User: The target is prefoldin subunit beta from an unclassified Candidatus Micrarchaeota archaeon.

Target sequence: MAEQQLTEGQKKDLGDYQSLQQQMQMLMMQKQQLAVAQAENKAAVEAVEKAEGKVYRFAGSVLVEKDKTALKEELANEAETLELRAKVIDKQEKQARERLAALVKKLETEFGGAKGE

Starting binder: PPPPLVEEVEVEVPARPGDGEPDPAALYAAAKALGAKIVVLTPDPDDDDSDDGRIRVKLIRPAPAQ

Structure prediction before any mutation:
């Protein structure tokens, strides 16, 4: 009796599906970390704008005194960098979702015509 | 409504002797205990003008996971 085994193509497609799901989870985590960083940057800009006198910022584990104007510029540049990173992550997420959707359709066709077990 | 992703937290730290700036070790310890990743400090204008006193500072941290 021919056992219904997964073909080599079906095994590859299932493996690709699992890899894409893991990639999606990692991208979602990165996207959340970027959202937190963007919120921190926005809150820092607002705090610096309200500051009277000098402000301070951590550079790693070192506390560095900054001029208000200099720190506002640094935060604005960082906001631009964060926005670019967020766009890259969004593009990667969109591409992974498209690949996942296409692979789901392929798997439905493959398993709709094949019996497992 | 869902809380914002970050919050401001006010703490008091000792000032360094002689210049009235926040003691870096105390500030680092407070920031680490609160999970602050970005710290923007402003001297509190209502604090006294003593260079040797305690000062109130604001820390910006990610909101804790709920």
């Amino acid at each position: 009796m021919a056992e219904q085994q997964l073909t080599e193509g079906q095994k590859k497609d299932l493996g690709d599906y699992q890899s894409l799901q893991q990639q999606m989870q990692m991208l979602m985590m990165q996207k959340q970390q970027l959202a937190v960083a963007q919120a921190e940057n926005k809150a820092a800009v607002e705090a610096v704008e309200k500051a009277e006198g000098k402000v301070y910022r951590f550079a790693g584990s070192v506390l560095v005194e900054k001029d208000k104007t200099a720190l506002k510029e640094e935060l604005a540049n960082e906001a631009e960098t964060l926005e670019l990173r967020a766009k890259v992550i969004d593009k990667q997420e969109k591409q992974a979702r498209e690949r996942l959707a296409a692979l789901v359709k392929k798997l439905e066709t493959e398993f709709g015509g094949a019996k497992g077990e | 409504p869902p809380p914002p992703l970050v919050e401001e937290v006010e703490v008091e730290v000792p000032a360094r002797p002689g210049d009235g700036e926040p003691d870096p070790a105390a500030l680092y310890a407070a920031a680490k205990a609160l999970g602050a990743k970005i710290v923007v400090l402003t001297p509190d204008p209502d604090d006294d003008d003593s260079d040797d006193g305690r000062i109130r500072v604001k820390l910006i941290r990610p909101a804790p996971a709920q």

Model: Every structure and binding effect here is a computed prediction, not a measurement.

User: The starting binder has no reliable pose, so its contacts are unknown. Would L41A+P45A strengthen its grip?

Model: No, predicted binding stays roughly where it was, and the start remains the incumbent. The variant does adopt a pose, with A41 making backbone hydrogen bonds to target G53 and K54, while A45 has no lasting contact.

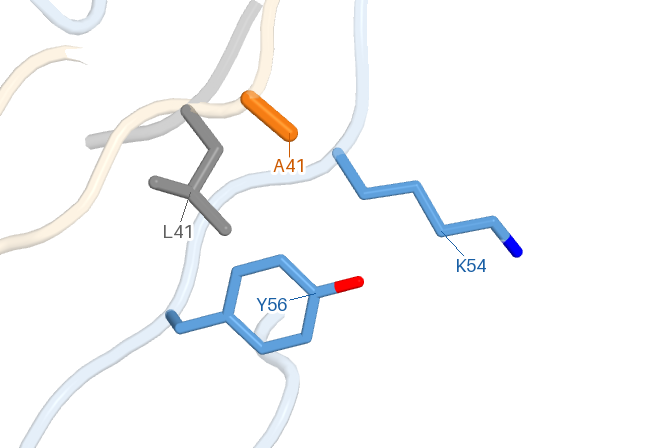
L41A near target K54 and Y56, with the old side chain gray, the new one orange and target residues blue. The close-ups each come from a single predicted structure, whose polar contacts are dashed; the text follows the consensus of the predictions, so the two can differ.

User: Would ordering P22V+L27K+A31K, which changes a loop and the helix, give me a better binder?

Model: No, a worse one is predicted. Neither design docks convincingly, so contacts cannot explain why.

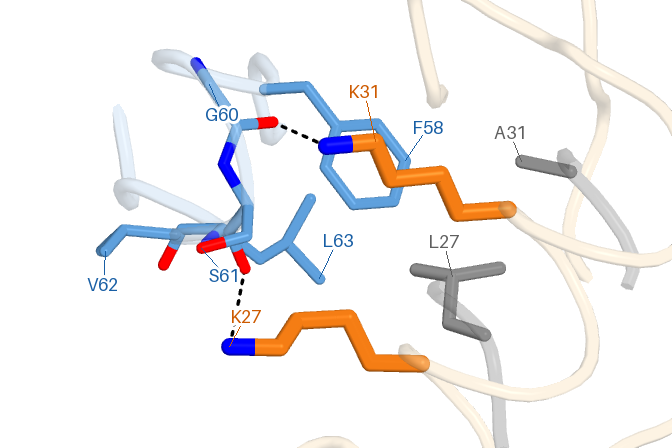
L27K and A31K near target F58, S61 and L63.

User: Would swapping the incumbent for E21D+I38T, in a loop and the second strand, improve our hit?

Model: Yes, a large predicted improvement, making this the incumbent. D21 forms a salt bridge with target K54, while T38 hydrogen-bonds to target E40 and R57 and rests against A44. Threonine's hydroxyl plausibly suits those charged neighbors better than isoleucine's hydrocarbon, though either change could be responsible.

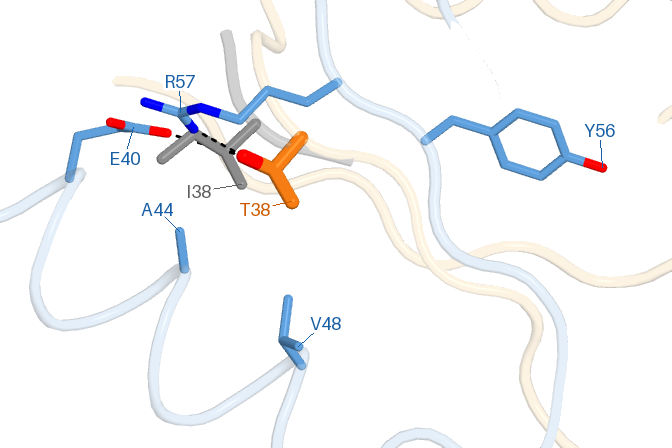
I38T near target E40, A44 and R57.

User: Binder D21 pairs with target K54, V39 bonds to Y56's backbone, L41 bonds to K54's, and both touch Y56. Does D21E+V39N+L41F retain, exceed or fall short of the incumbent's binding?

Model: It falls far short in the prediction. E21 keeps the salt bridge, but the pose shifts: N39 now pairs with target F58, and F41 with Y56. The strand slips by two residues, apparently into a poorer alignment.

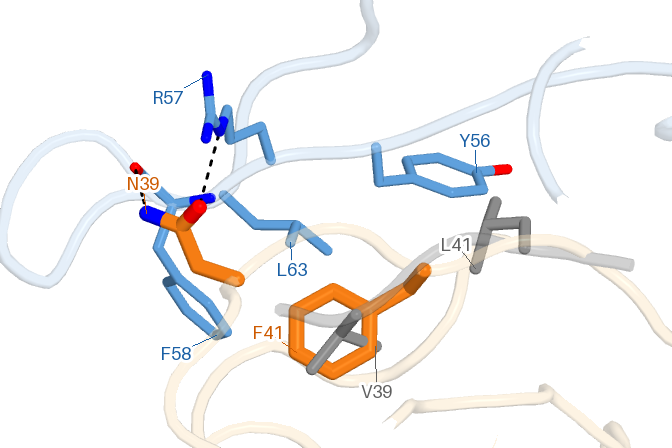
V39N and L41F near target Y56, R57 and F58.

User: Binder K37 bonds to target F58's backbone and touches E40 and R57, while I60 lies against target A43 and A47. Would K37Y+I60Q tighten the grip?

Model: No, the modeled grip is much weaker, with no dependable pose. Polar glutamine may suit the alanine patch poorly, but the tyrosine could also be at fault.

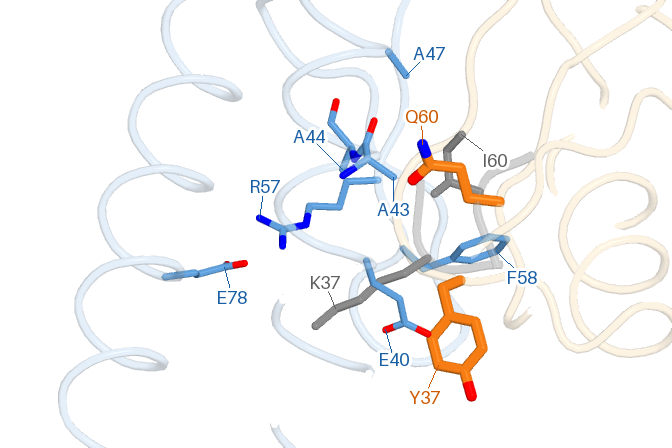
K37Y and I60Q near target A43, A47, R57 and F58.

User: Binder T38 hydrogen-bonds to target E40 and R57, and L41 touches K54 and Y56. Is T38I+L41W a better binder to order?

Model: No, it is predicted to be worse. I38 contacts target A44, R57 and L71 but cannot make the hydroxyl's bonds, and W41 loses Y56. Those losses probably outweigh the added bulk.

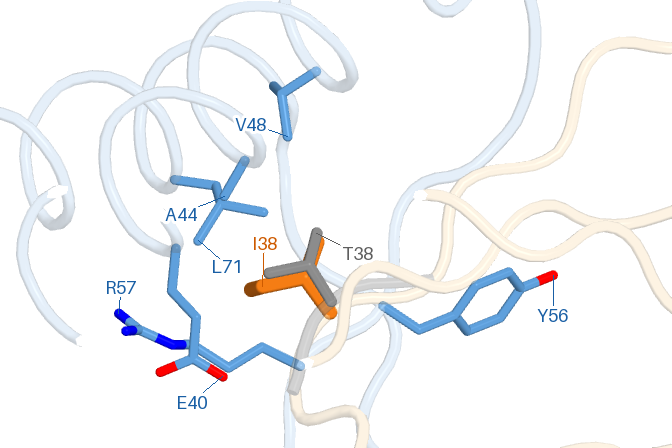
T38I near target E40, A44, R57 and L71.

User: Binder Y28 rests on target F58, and I60 on A43 and A47. Would switching to Y28S+I60M improve the hit?

Model: No, it is a major predicted setback, leaving no convincing pose. Serine removes an aromatic contact and methionine replaces a branched side chain with a flexible one; either could loosen the fit.

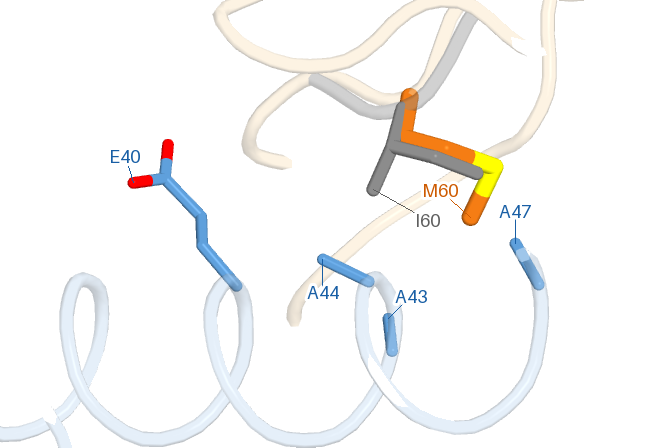
I60M near target A43, A44 and A47.

User: Binder P22 sits against target Y56, and P62 against V36. How does P22V+P62F compare with the incumbent?

Model: Its predicted binding falls far short. V22 only grazes target Y56, while F62 still meets V36. The rigid prolines may help hold these contacts in shape.

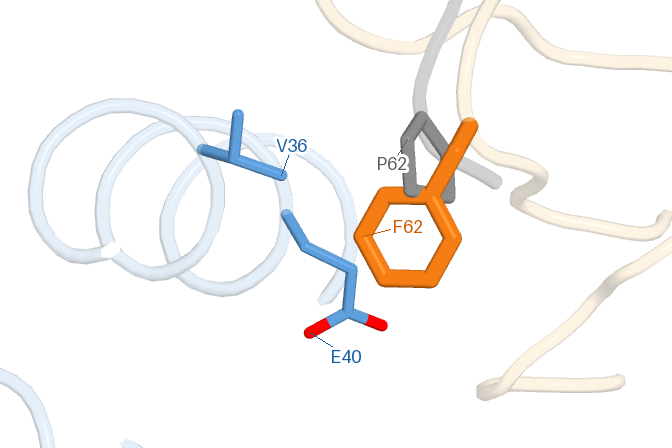
P62F near target V36 and E40.

User: Binder V6 touches target A39 and E40, K32 brushes F58, and L41 contacts K54 and Y56. Would V6A+K32R+L41A strengthen the grip?

Model: Yes, predicted binding strengthens, and this becomes the incumbent. A6 keeps both contacts, R32 packs against target F58, and A41 keeps only its backbone bond to K54. Binder I60 gains target A44 and P62 gains E40, although T38 loses its bond to E40. Arginine's flat charged group may suit the aromatic ring, but no change can be credited alone.

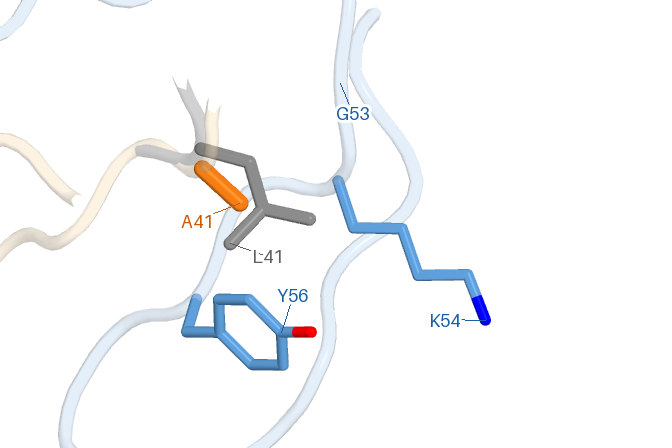
L41A near target G53, K54 and Y56.

User: Binder loop residues D19 and D47 make no sustained target contact. Would ordering D19S+D47E get me a better binder?

Model: No, an equivalent one is expected, so the incumbent stays. Neither replacement engages the target, which probably explains the tolerance.

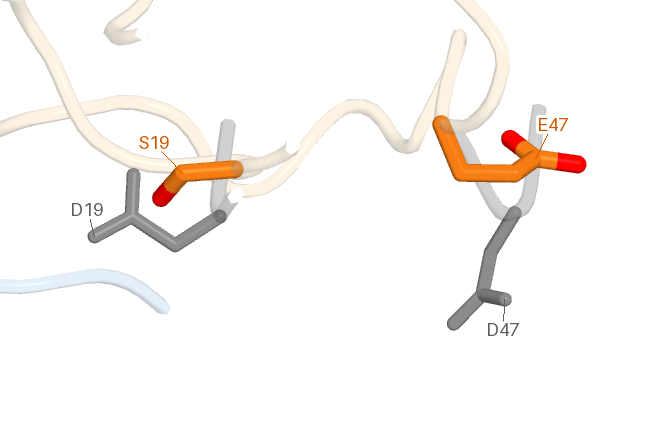
D19S and D47E, with no target residue close enough to draw.

User: Binder A41 bonds to target K54's backbone, R61 grazes E40, and P62 touches V36 and E40. Would adopting A41L+R61H+P62Y improve the hit?

Model: No, the predicted setback is large, and the pose becomes unreliable. An earlier incumbent docks with L41, so suspicion leans toward the other changes, especially another aromatic replacing P62.

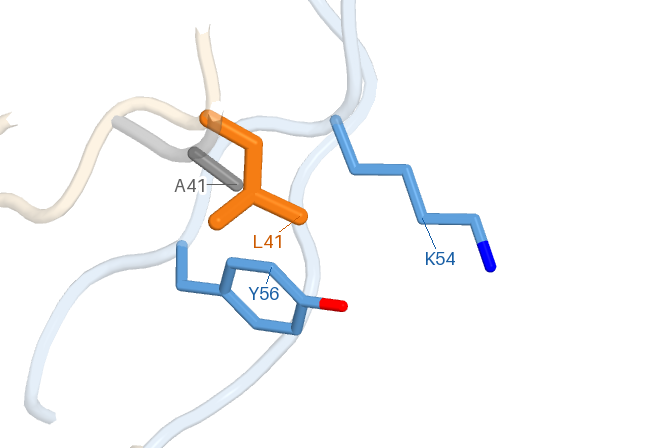
A41L near target K54 and Y56.

User: Binder A6 lies against target A39 and E40, and R61 skims E40. Does A6Q+R61M retain, exceed or fall short of the incumbent?

Model: It falls far short in the prediction, without a settled pose. Glutamine may be too long or polar for a spot that accepts alanine and valine, or losing the arginine may matter.

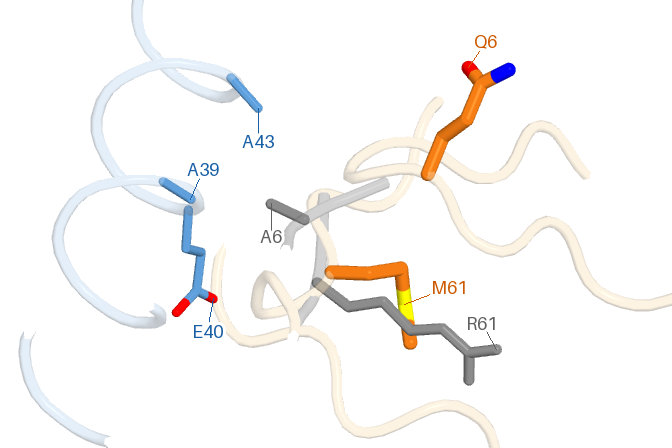
A6Q and R61M near target A39, E40 and A43.

User: Binder V40 nestles among target A47, A51 and V55, while L59 has no regular target contact. Would V40I+L59V strengthen the grip?

Model: No, the modeled grip weakens, even though I40 also reaches target V48 and binder P43 gains G53. V59 stays off the interface. The contacts do not explain the loss; crowding or poorer packing within the binder is possible.

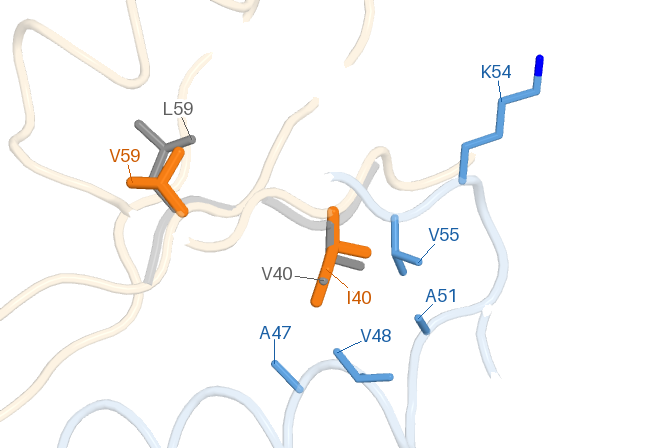
V40I and L59V near target A47, V48, A51 and V55.

User: Binder L5 touches target A35 and V36, D21 pairs with K54, and R32 lies on F58. Should I order L5I+D21Q+R32G for a better binder?

Model: No, it is predicted to be much worse, with no trustworthy pose. Glutamine cannot form the salt bridge, and glycine removes the side chain facing target F58 and may destabilize the binder's helix. Isoleucine's share is unclear.

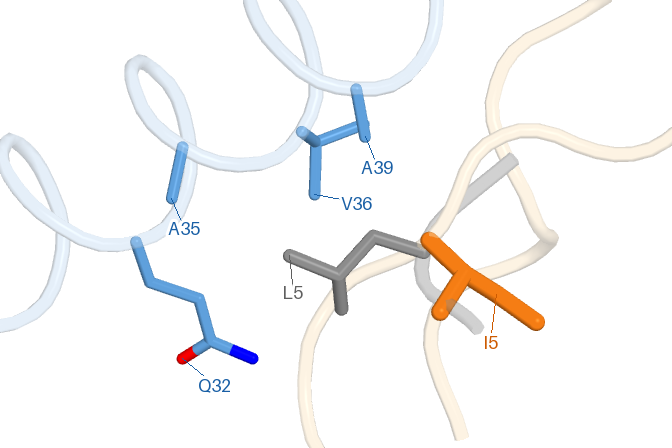
L5I near target Q32, A35, V36 and A39.

User: Binder E8 grazes target A47, and K37 bonds to F58's backbone beside the like-charged R57. Would moving to E8R+K37A improve the hit?

Model: No, it is a large predicted setback. R8 brings positive charge near target K50, A37 loses the backbone bond to F58, and binder T38 loses its bond to R57. New repulsion and weaker strand pairing likely outweigh any relief from removing the lysine.

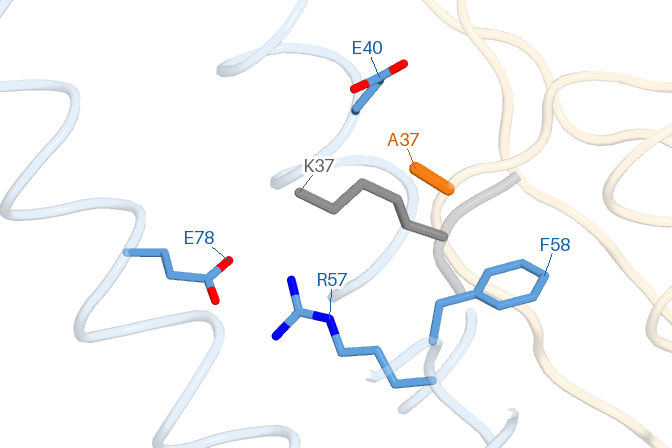
K37A near target E40, R57 and F58.

User: Binder A41 bonds to target K54's backbone, and R61 brushes E40. Where does A41G+R61T stand against the incumbent?

Model: Far short, by prediction. Both contacts persist, but binder P43 loses target E52 and P62 loses V36. Glycine may loosen the strand, or R61 may matter more than its slight contact suggests.

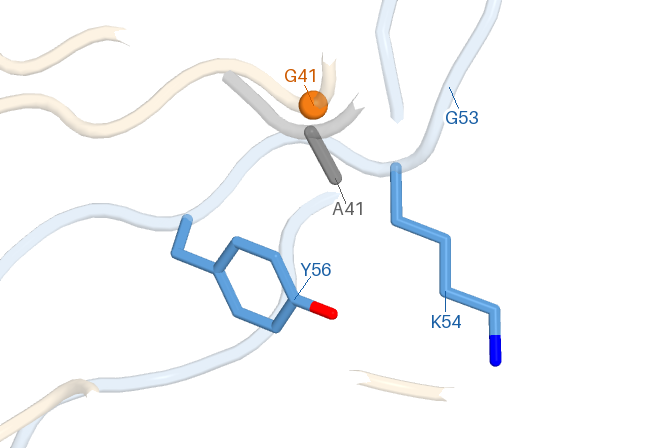
A41G near target G53, K54 and Y56.

User: Binder K37 pairs with target F58 near R57, and T42 just reaches G53. Would K37M+T42S strengthen the grip?

Model: No, predicted binding is about level, so the incumbent stays. M37 keeps the backbone bond and packs against target F58, while S42 still skims G53. Positive charge at binder position 37 therefore seems dispensable.

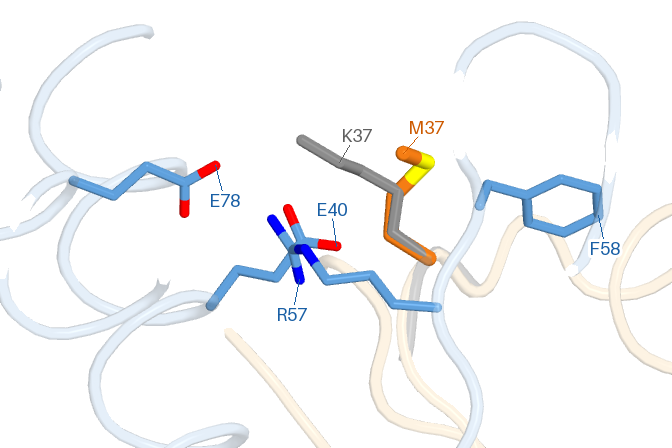
K37M near target E40, R57 and F58.

User: Which design is best overall?

Model: The one carrying V6A+E21D+K32R+I38T+L41A, which has a confidently modeled interface and is predicted to bind far better than the start.

Final binder: PPPPLAEEVEVEVPARPGDGDPDPAALYAAARALGAKTVVATPDPDDDDSDDGRIRVKLIRPAPAQ

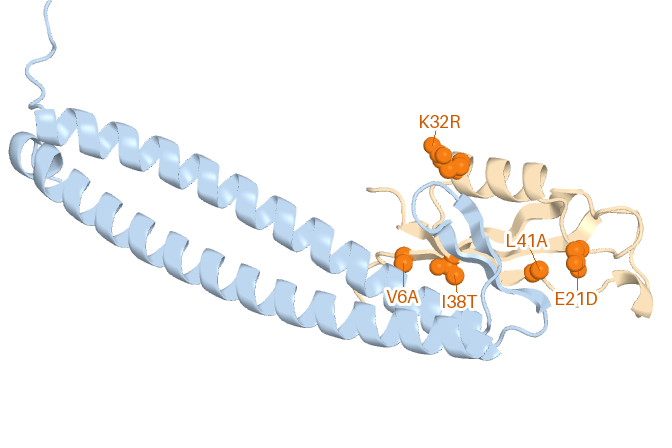
The final complex, with the target pale blue, the binder pale orange and side chains that differ from the start as orange spheres.

User: What does this target want from a binder?

Model: The predictions favor a strand that extends the target's sheet, with binder positions 37, 39 and 41 bonding to the backbones of target F58, Y56 and K54. Along that strand they favor lysine or methionine at 37, threonine at 38 for target R57, valines at 39 and 40, and alanine at 41.

Around it, they favor an acidic residue at binder 21 for target K54, and binder P22, L27, Y28, A31 and R32 covering target Y56, F58 and L63. The target's alanine-rich helix appears to suit compact nonpolar partners: binder L5, A6, I60 and P62.

The predictions disfavor variants with aromatics at binder 41 or 62, glycine in the helix or pairing strand, positive charge near target K50, or replacements for binder I60 or R61. Since these changes all come in combinations, each individual preference remains an inference.